Mutating a nanobody against a Pseudoalteromonas Hpt domain protein

The starting design was a 124-residue nanobody that lay across the helices of an Hpt domain protein from Pseudoalteromonas, with CDR3 supplying most of the interface and CDR1 holding one edge. All the structures and binding outcomes described here were computed, and none was measured.

Target sequence: MFNQTTVKQLEADVGKDVLGQLFAVFKSEATKLTEQIMAVTTLDNDAVRFSHSLKSCARSYGADQLGALAETLEAHAKNNDTAFFAERALLPEIHSATMAAIPIS

Starting nanobody: QVQLQESGGGLVQAGGSLRLSCAASGRTSSIKAMGWFRQAPGKEREFVAAVDWRSGDTYYADSVKGRFTISRDNAKNTVFLQMNSLKPEDTAVYYCAGLAVAYYYDKAELYQYWGKGTQVTVSS

The two are predicted to dock like this:
């Protein structure tokens, strides 16, 4: 669920205490962005922004499956492709699995 | 860990200039971006400017764009905020902050390292 190279590099950069703070921030941000994406009713700039934000956040912490879904949603939103609404149905499950797998340091 | 120390604050007349400095020490390799936030009495802490440490890209709040310039000296782990055309509304405590995971620059809750702040007072 998490890219271990990314997690190890974060820990080496910031230490265990700050790493815990980082993952608490990640959890809060990823959850907020998931809720925002699930609330989208039109494929406007917000749909693109929320999806891009989730992609960037997820990949920065090594949550590559969540990042890959967010990248797909960003592409659909940019192209005004209603497949966005079908594909986002995967988001609650992938988000929940990602939150459960957050590394404990 | 990381320590951030601001300097350069003070009292200045409207229309004047100040240059703030922030020196980083300790585990500075963890810093991916540095920024400035400010807080006036009774107000929430507000984004001012940030610089990405690798790319050198800069970001500014609309209220300061064109008047303030953020820059860095990577050799000294130091960031600067040149503040020109100062207004009384720029009066605040200015905080230097360090970002360990850089994907957004203007959200205070994402920053891990904070200085103690330096007072800037702009008189009319």
């Amino acid at each position: 669920m998490f890219n271990q190279t990314t997690v190890k590099q974060l820990e080496a950069d910031v230490g265990k205490d700050v790493l815990g703070q980082l993952f608490a921030v990640f959890k809060s941000e990823a959850t907020k962005l998931t809720e925002q994406i699930m609330a989208v009713t039109t494929l406007d700039n917000d749909a693109v922004r929320f999806s891009h934000s989730l992609k960037s956040c997820a990949r920065s912490y090594g949550a590559d499956q969540l990042g890959a879904l967010a990248e797909t949603l960003e592409a659909h939103a940019k192209n005004n492709d209603t497949a966005f609404f079908a594909e986002r149905a995967l988001l609650p499950e992938i988000h929940s699995a990602t939150m459960a797998a957050i590394p404990i340091s | 860990q990381v320590q951030l120390q601001e300097s350069g604050g003070g009292l200045v007349q409207a229309g004047g200039s100040l240059r703030l400095s922030c020196a980083a020490s300790g585990r500075t390799s963890s810093i991916k971006a540095m920024g400035w936030f400010r807080q006036a009495p009774g107000k929430e802490r507000e984004f001012v400017a940030a610089v990405d440490w690798r790319s050198g890209d800069t970001y500014y709040a609309d209220s300061v764009k064109g008047r303030f310039t953020i820059s860095r000296d990577n050799a000294k782990n130091t960031v600067f905020l040149q503040m020109n055309s100062l207004k009384p509304e720029d009066t605040a405590v200015y905080y230097c902050a360090g970002l360990a995971v850089a994907y957004y620059y203007d959200k205070a809750e994402l920053y891990q390292y904070w200085g103690k702040g330096t007072q800037v007072t702009v008189s009319s």

Numbering runs sequentially along each chain and follows no antibody scheme. CDR1 sat against the target's Asp13 and Val14, where the nanobody's Lys32 formed a salt bridge to Asp13. CDR3 covered a hydrophobic patch around the target's Leu22 and Tyr61, reached the helix carrying Ser53, Ser56 and Cys57, and also met Glu29.

The first mutant combined R27S and A100E. Arg27 in CDR1 had rested against the target's Asp13 and Val14, and Ala100 in CDR3 against its Leu22. Predicted binding was greatly reduced, and no reliable complex emerged. Either losing the long arginine or putting a charge beside a leucine could have been responsible. The starting sequence remained the working design, the base for each mutant until something outperformed it.

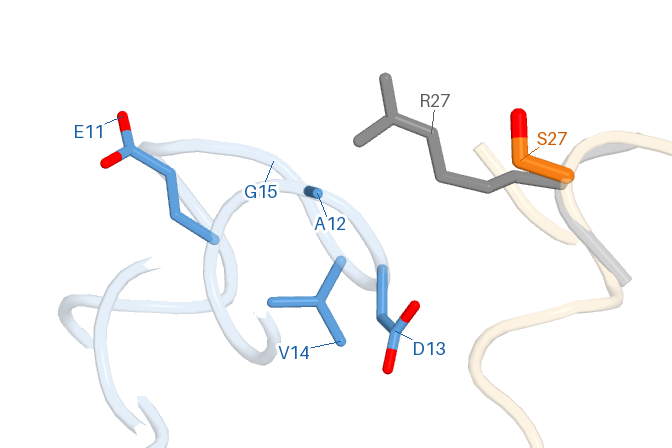
R27S is shown near target residues Asp13 and Val14, with the old side chain gray, the new one orange and the target's residues blue. In every panel, a dashed line is a polar contact in that particular model; the text counts only contacts that most of the models share.

Next came R27Y with L110Q, replacing the same arginine and a CDR3 leucine that leaned on the target's Glu29. This mutant was predicted to bind far worse and could not be placed with confidence. Tyrosine removed a positive charge near the target's Asp13, while glutamine made a hydrophobic side chain polar, and either may have mattered.

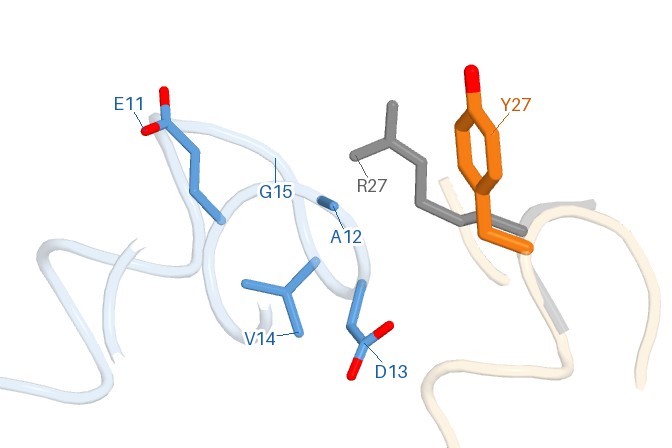
R27Y is shown beside target residues Glu11 to Gly15.

Y104F removed just the hydroxyl from a CDR3 tyrosine that both touched and hydrogen-bonded to the target's Ser53. The mutation was predicted to impair binding severely, leaving no dependable pose. Since the ring was retained, this version of the loop probably relied on the hydrogen bond.

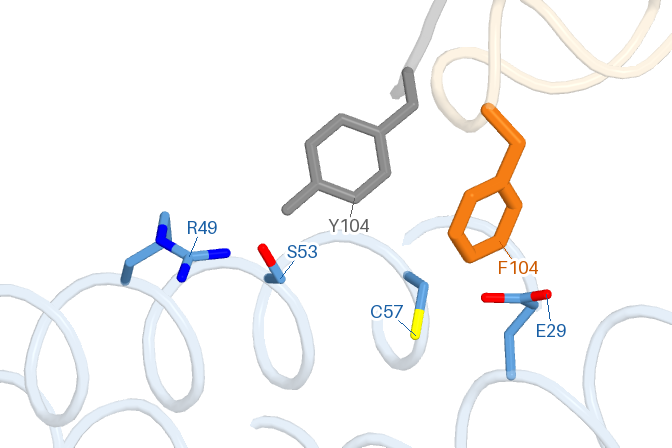
Y104F is shown with target residues Glu29, Arg49, Ser53 and Cys57.

S30N, Y103N and Y113D were made together. Ser30 had contacted the target's Asp13 and Val14, Tyr103 had lain against its Ser56 and Cys57, and Tyr113 had only grazed its Val14 and Val18. Predicted binding fell sharply, with no trustworthy contacts to inspect. Loss of the ring at 103 was a plausible cause, though inseparable from the other two changes.

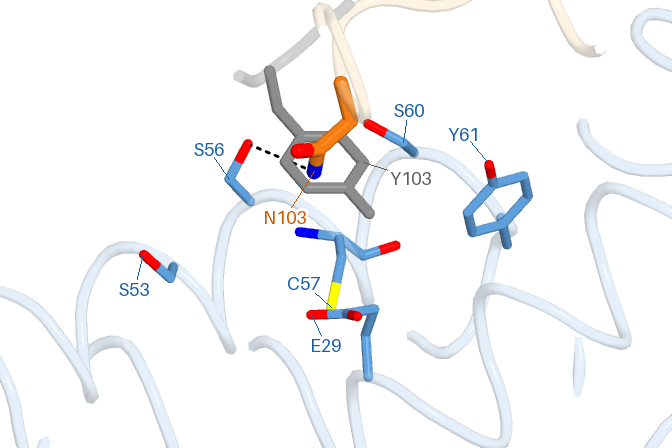
Y103N is shown with target residues including Ser56, Cys57 and Ser60.

Another mutant joined S30N to V101L and L110V. Ser30 had sat by the target's Asp13 and Val14, Val101 against its Leu22 and Tyr61, and Leu110 against its Glu29. The combination was predicted to bind much worse, and its placement was uncertain. Both CDR3 mutations preserved hydrophobic character, so shape may have mattered there, unless the asparagine did the damage.

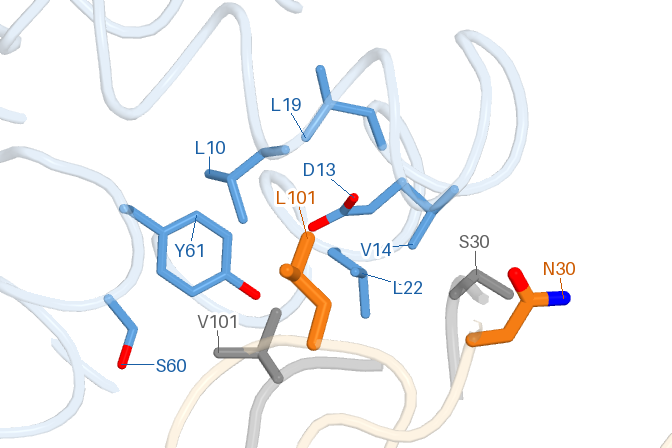
V101L and S30N are shown with target residues including Asp13, Val14, Leu22 and Tyr61.

R27I, K32N and Y113I all fell around one edge of the site. The nanobody's Arg27 had covered the target's Asp13 and Val14, its Lys32 had paired with that aspartate, and its Tyr113 had brushed the target's Val14 and Val18. Predicted binding was strongly reduced, without a credible pose. Withdrawing two positive charges from around an aspartate offered a likely explanation.

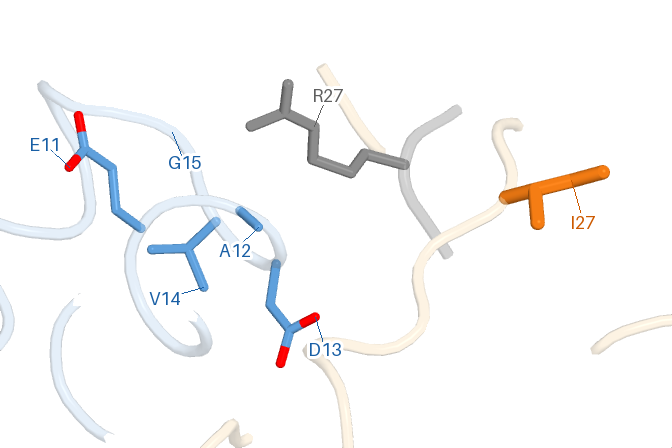
R27I is shown beside target residues Glu11 to Gly15.

Within CDR3, A100F, V101I and L110E changed two residues that touched the target's Leu22 and one that touched its Glu29. Together they were predicted to impair binding greatly, and no settled arrangement was found. The larger side chains may have crowded Leu22, or the new glutamate may have been repelled by Glu29.

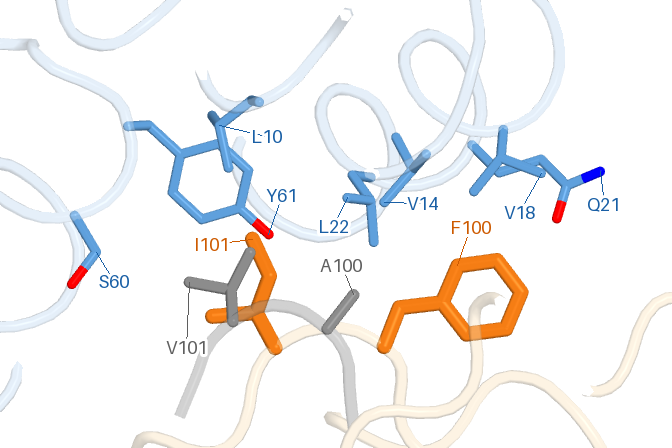
V101I and A100F are shown with target residues including Val18, Leu22 and Tyr61.

V101I was then paired with Q112A. Val101 had nestled against the target's Leu22 and Tyr61, and Gln112 against its Val18 and Leu22. The pair was predicted to bind far worse, with no reliable geometry. Isoleucine might have been too large for the valine's space, while alanine might have been too short to cover the neighbouring helix.

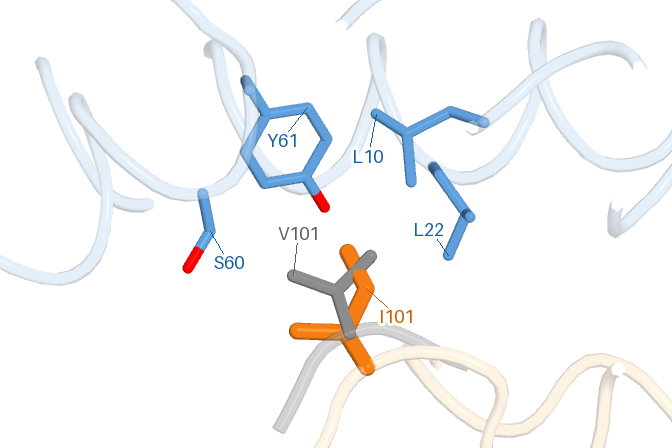
V101I is shown with target residues Leu10, Leu22, Ser60 and Tyr61.

Y103I, on its own, exchanged the ring lying on the target's Ser56 and Cys57 for a branched aliphatic group. Predicted binding was greatly reduced. There was no convincing complex to examine, but the result suggested that hydrophobicity alone was insufficient here and that this surface suited a broad, flat side chain.

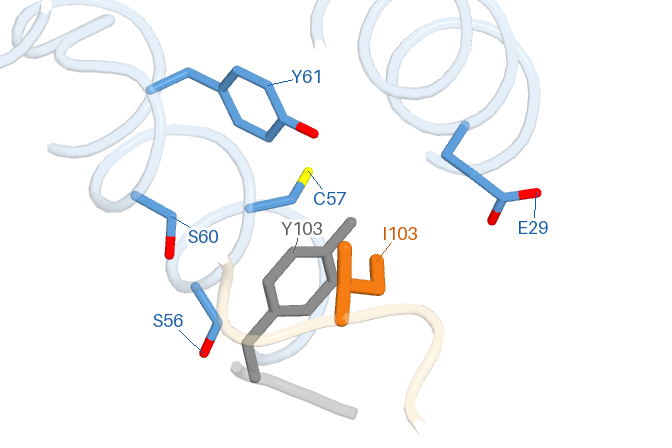
Y103I is shown with target residues including Ser56, Cys57 and Ser60.

Q112I, also on its own, replaced the glutamine resting on the target's Val18 and Leu22. Predicted binding was improved, and this mutant became the working design. Ile112 kept the contact with Leu22 and met the target's Gln21 in place of Val18. A hydrocarbon side chain probably matched the leucine surface better than a polar amide had.

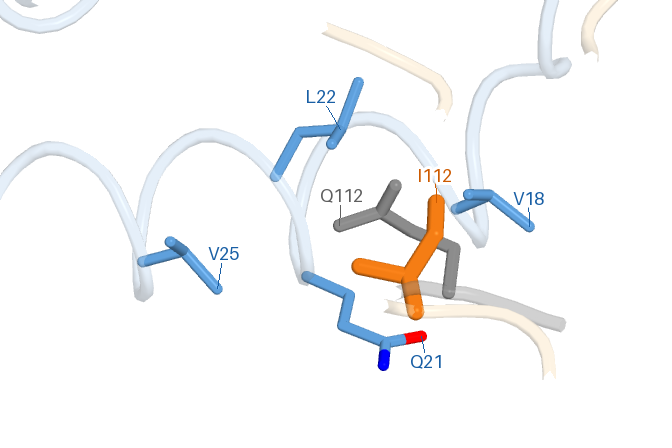
Q112I is shown with target residues Val18, Gln21, Leu22 and Val25.

On that background, K107I and E109N neutralized two CDR3 charges. Lys107 had formed a salt bridge with the target's Glu29, while Glu109 had sat near that same acid and paired with the target's own Lys32. The mutant was predicted to bind much worse than the working design and lacked a well-defined pose. Losing the salt bridges may have cost this loop more than it gained from relieving the repulsion between the glutamates.

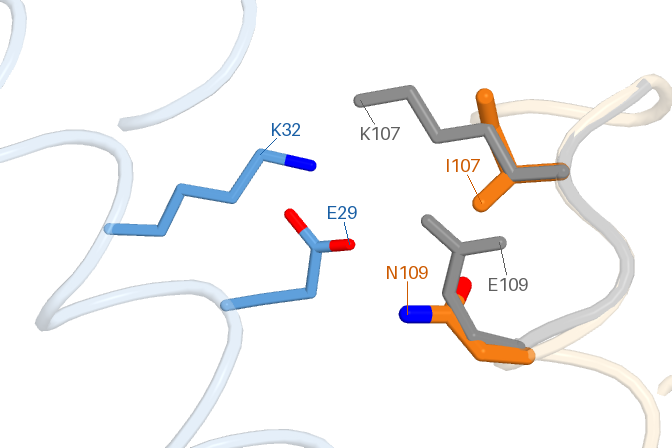
E109N and K107I are shown with target residues Glu29 and Lys32.

S30N and K107R followed. In the working design, Ser30 touched the target's Val14 and Lys107 paired with its Glu29. Predicted binding dropped steeply, and the new contacts could not be established. Arginine preserved the charge but may have fitted poorly. Asparagine at 30 was also suspect, having appeared only in unfavorable mutants, although never alone.

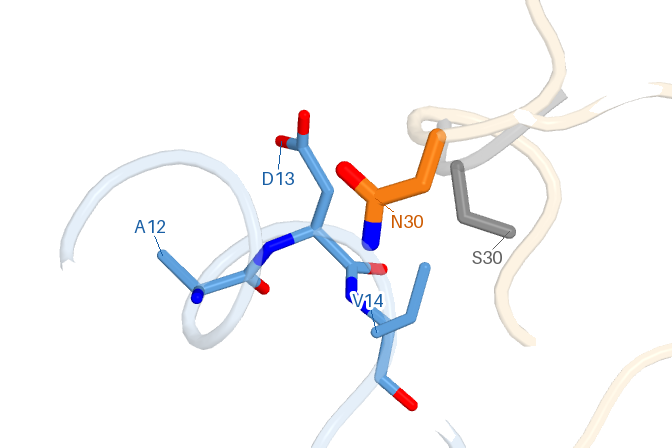
S30N is shown with target residues Ala12, Asp13 and Val14.

Y103W, Y104A and E109N were then combined. Tyr103 had lain on the target's Ser56, Cys57 and Ser60, Tyr104 had hydrogen-bonded to its Ser53, and Glu109 had sat by its Glu29 and Lys32. This mutant was predicted to bind far better, and all three mutations entered the working design. Trp103 kept the tyrosine's contacts and extended to the target's Glu29, Leu33 and Ser53. Ala104 made no consistent contact, Asn109 hydrogen-bonded to Glu29, and Lys107 lost its salt bridge.

The larger indole may have taken over the job of holding Ser53, with alanine making room for it. That would explain why the Tyr104 hydroxyl had seemed necessary earlier and was dispensable now. Asparagine also replaced a like charge beside Glu29 with a hydrogen-bond donor. No single mutation could be given the credit.

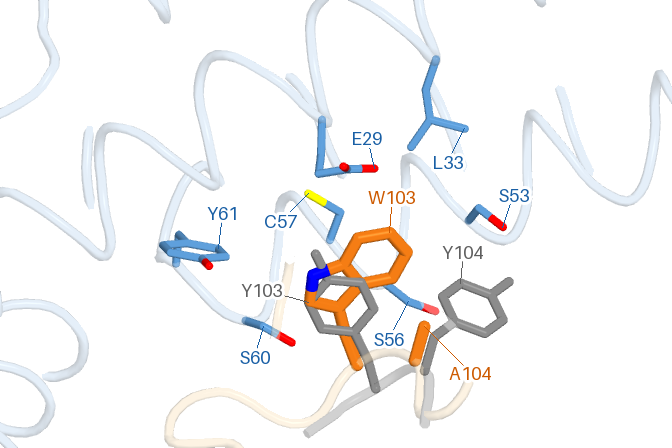
Y103W and Y104A are shown with target residues including Glu29, Leu33, Ser53 and Cys57.

The next mutant carried S30A and K107I. Ser30 had rested on the target's Val14, and Lys107 by now made only glancing contact with its Glu29. The pair was predicted to improve binding, and both mutations were kept. Ala30 still touched Val14 and Ile107 still only skimmed Glu29, so the contacts did not explain the gain. K107I and E109N, unfavorable together earlier, were now both present, possibly because the loop carrying Trp103 and Ala104 no longer depended on the salt bridges.

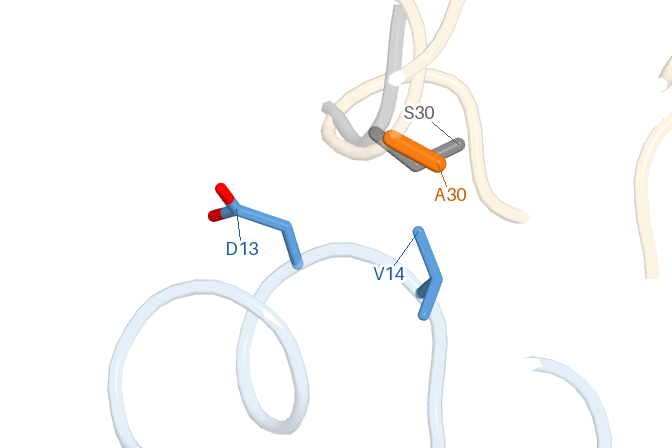
S30A is shown with target residues Asp13 and Val14.

W103V and N109V put valines in place of the tryptophan, which spanned the target's surface from Glu29 and Leu33 across to Ser60, and the asparagine bonded to Glu29. Predicted binding was severely reduced, no secure pose was obtained, and the working design stood. Valine has neither the reach of an indole nor a side-chain hydrogen-bond donor, so both losses could have contributed.

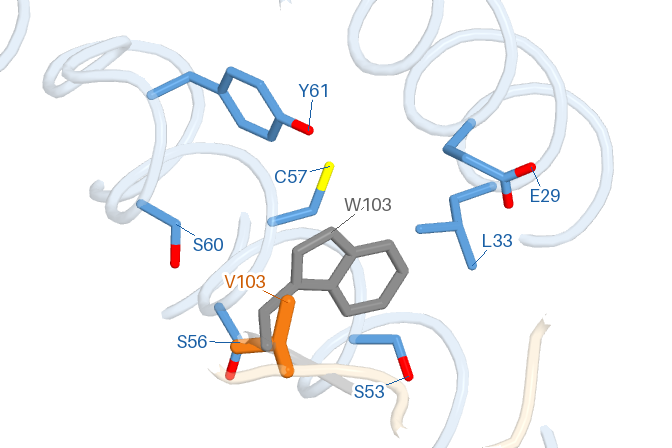
W103V is shown with target residues including Glu29, Leu33, Ser53 and Cys57.

L110K placed a positive charge where leucine had leaned on the target's Glu29. It was predicted to bind far worse, could not be positioned reliably, and was dropped. Despite the nearby acid, this position seemed to need nonpolar packing, perhaps against the glutamate's methylene groups. The earlier mutants with glutamine, glutamate or the shorter valine here were consistent with a need for leucine's shape and character, though each carried other mutations.

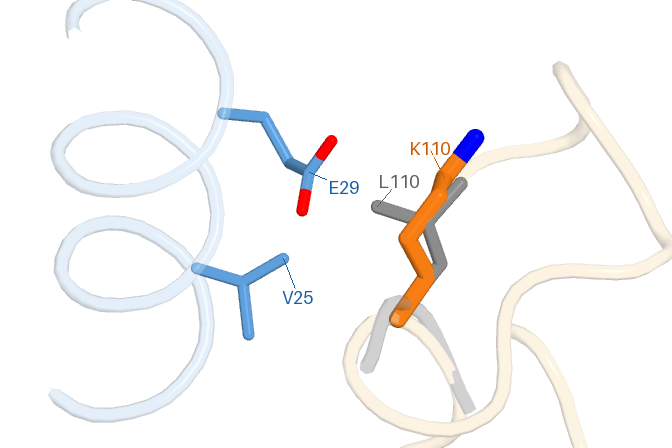
L110K is shown with target residues Val25 and Glu29.

The best design overall carried S30A, Y103W, Y104A, K107I, E109N and Q112I. It was predicted to bind far better than the starting nanobody, and its interface was modelled with confidence.

Final nanobody: QVQLQESGGGLVQAGGSLRLSCAASGRTSAIKAMGWFRQAPGKEREFVAAVDWRSGDTYYADSVKGRFTISRDNAKNTVFLQMNSLKPEDTAVYYCAGLAVAWAYDIANLYIYWGKGTQVTVSS

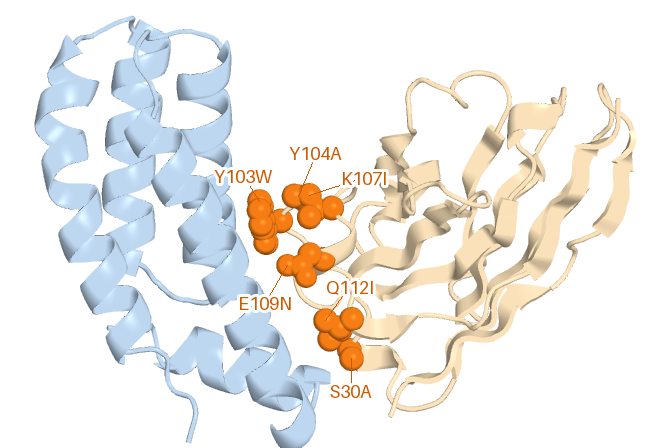
The whole final complex is shown with the target pale blue, the nanobody pale orange and the side chains that differ from the start as orange spheres.

Against this target, the predictions favored a large aromatic side chain at nanobody position 103, with tryptophan reaching from the target's Glu29 and Leu33 to Ser53, Ser56, Cys57 and Ser60. It did best in the company of a small residue at 104 and a neutral hydrogen-bond partner for Glu29 at 109. They also favored aliphatic residues of moderate size: Val101 against the target's Leu22, Ser60 and Tyr61, Leu110 against its Glu29, and Ile112 against its Gln21 and Leu22. At the edge of the site, the preferred nanobody kept Lys32 paired with the target's Asp13, Arg27 hydrogen-bonded to the backbone of Ala12 and Asp13, Gln1 bonded to the backbone of Val14, and a small residue at 30 against that valine.

The predictions most clearly disfavored isoleucine at 103, lysine at 110, and removal of the Tyr104 hydroxyl while 103 was still tyrosine. With less certainty, because the mutations came in groups, they also argued against replacing the basic residues of CDR1, putting asparagine at 30, enlarging 100 or 101, and trimming 112 to alanine.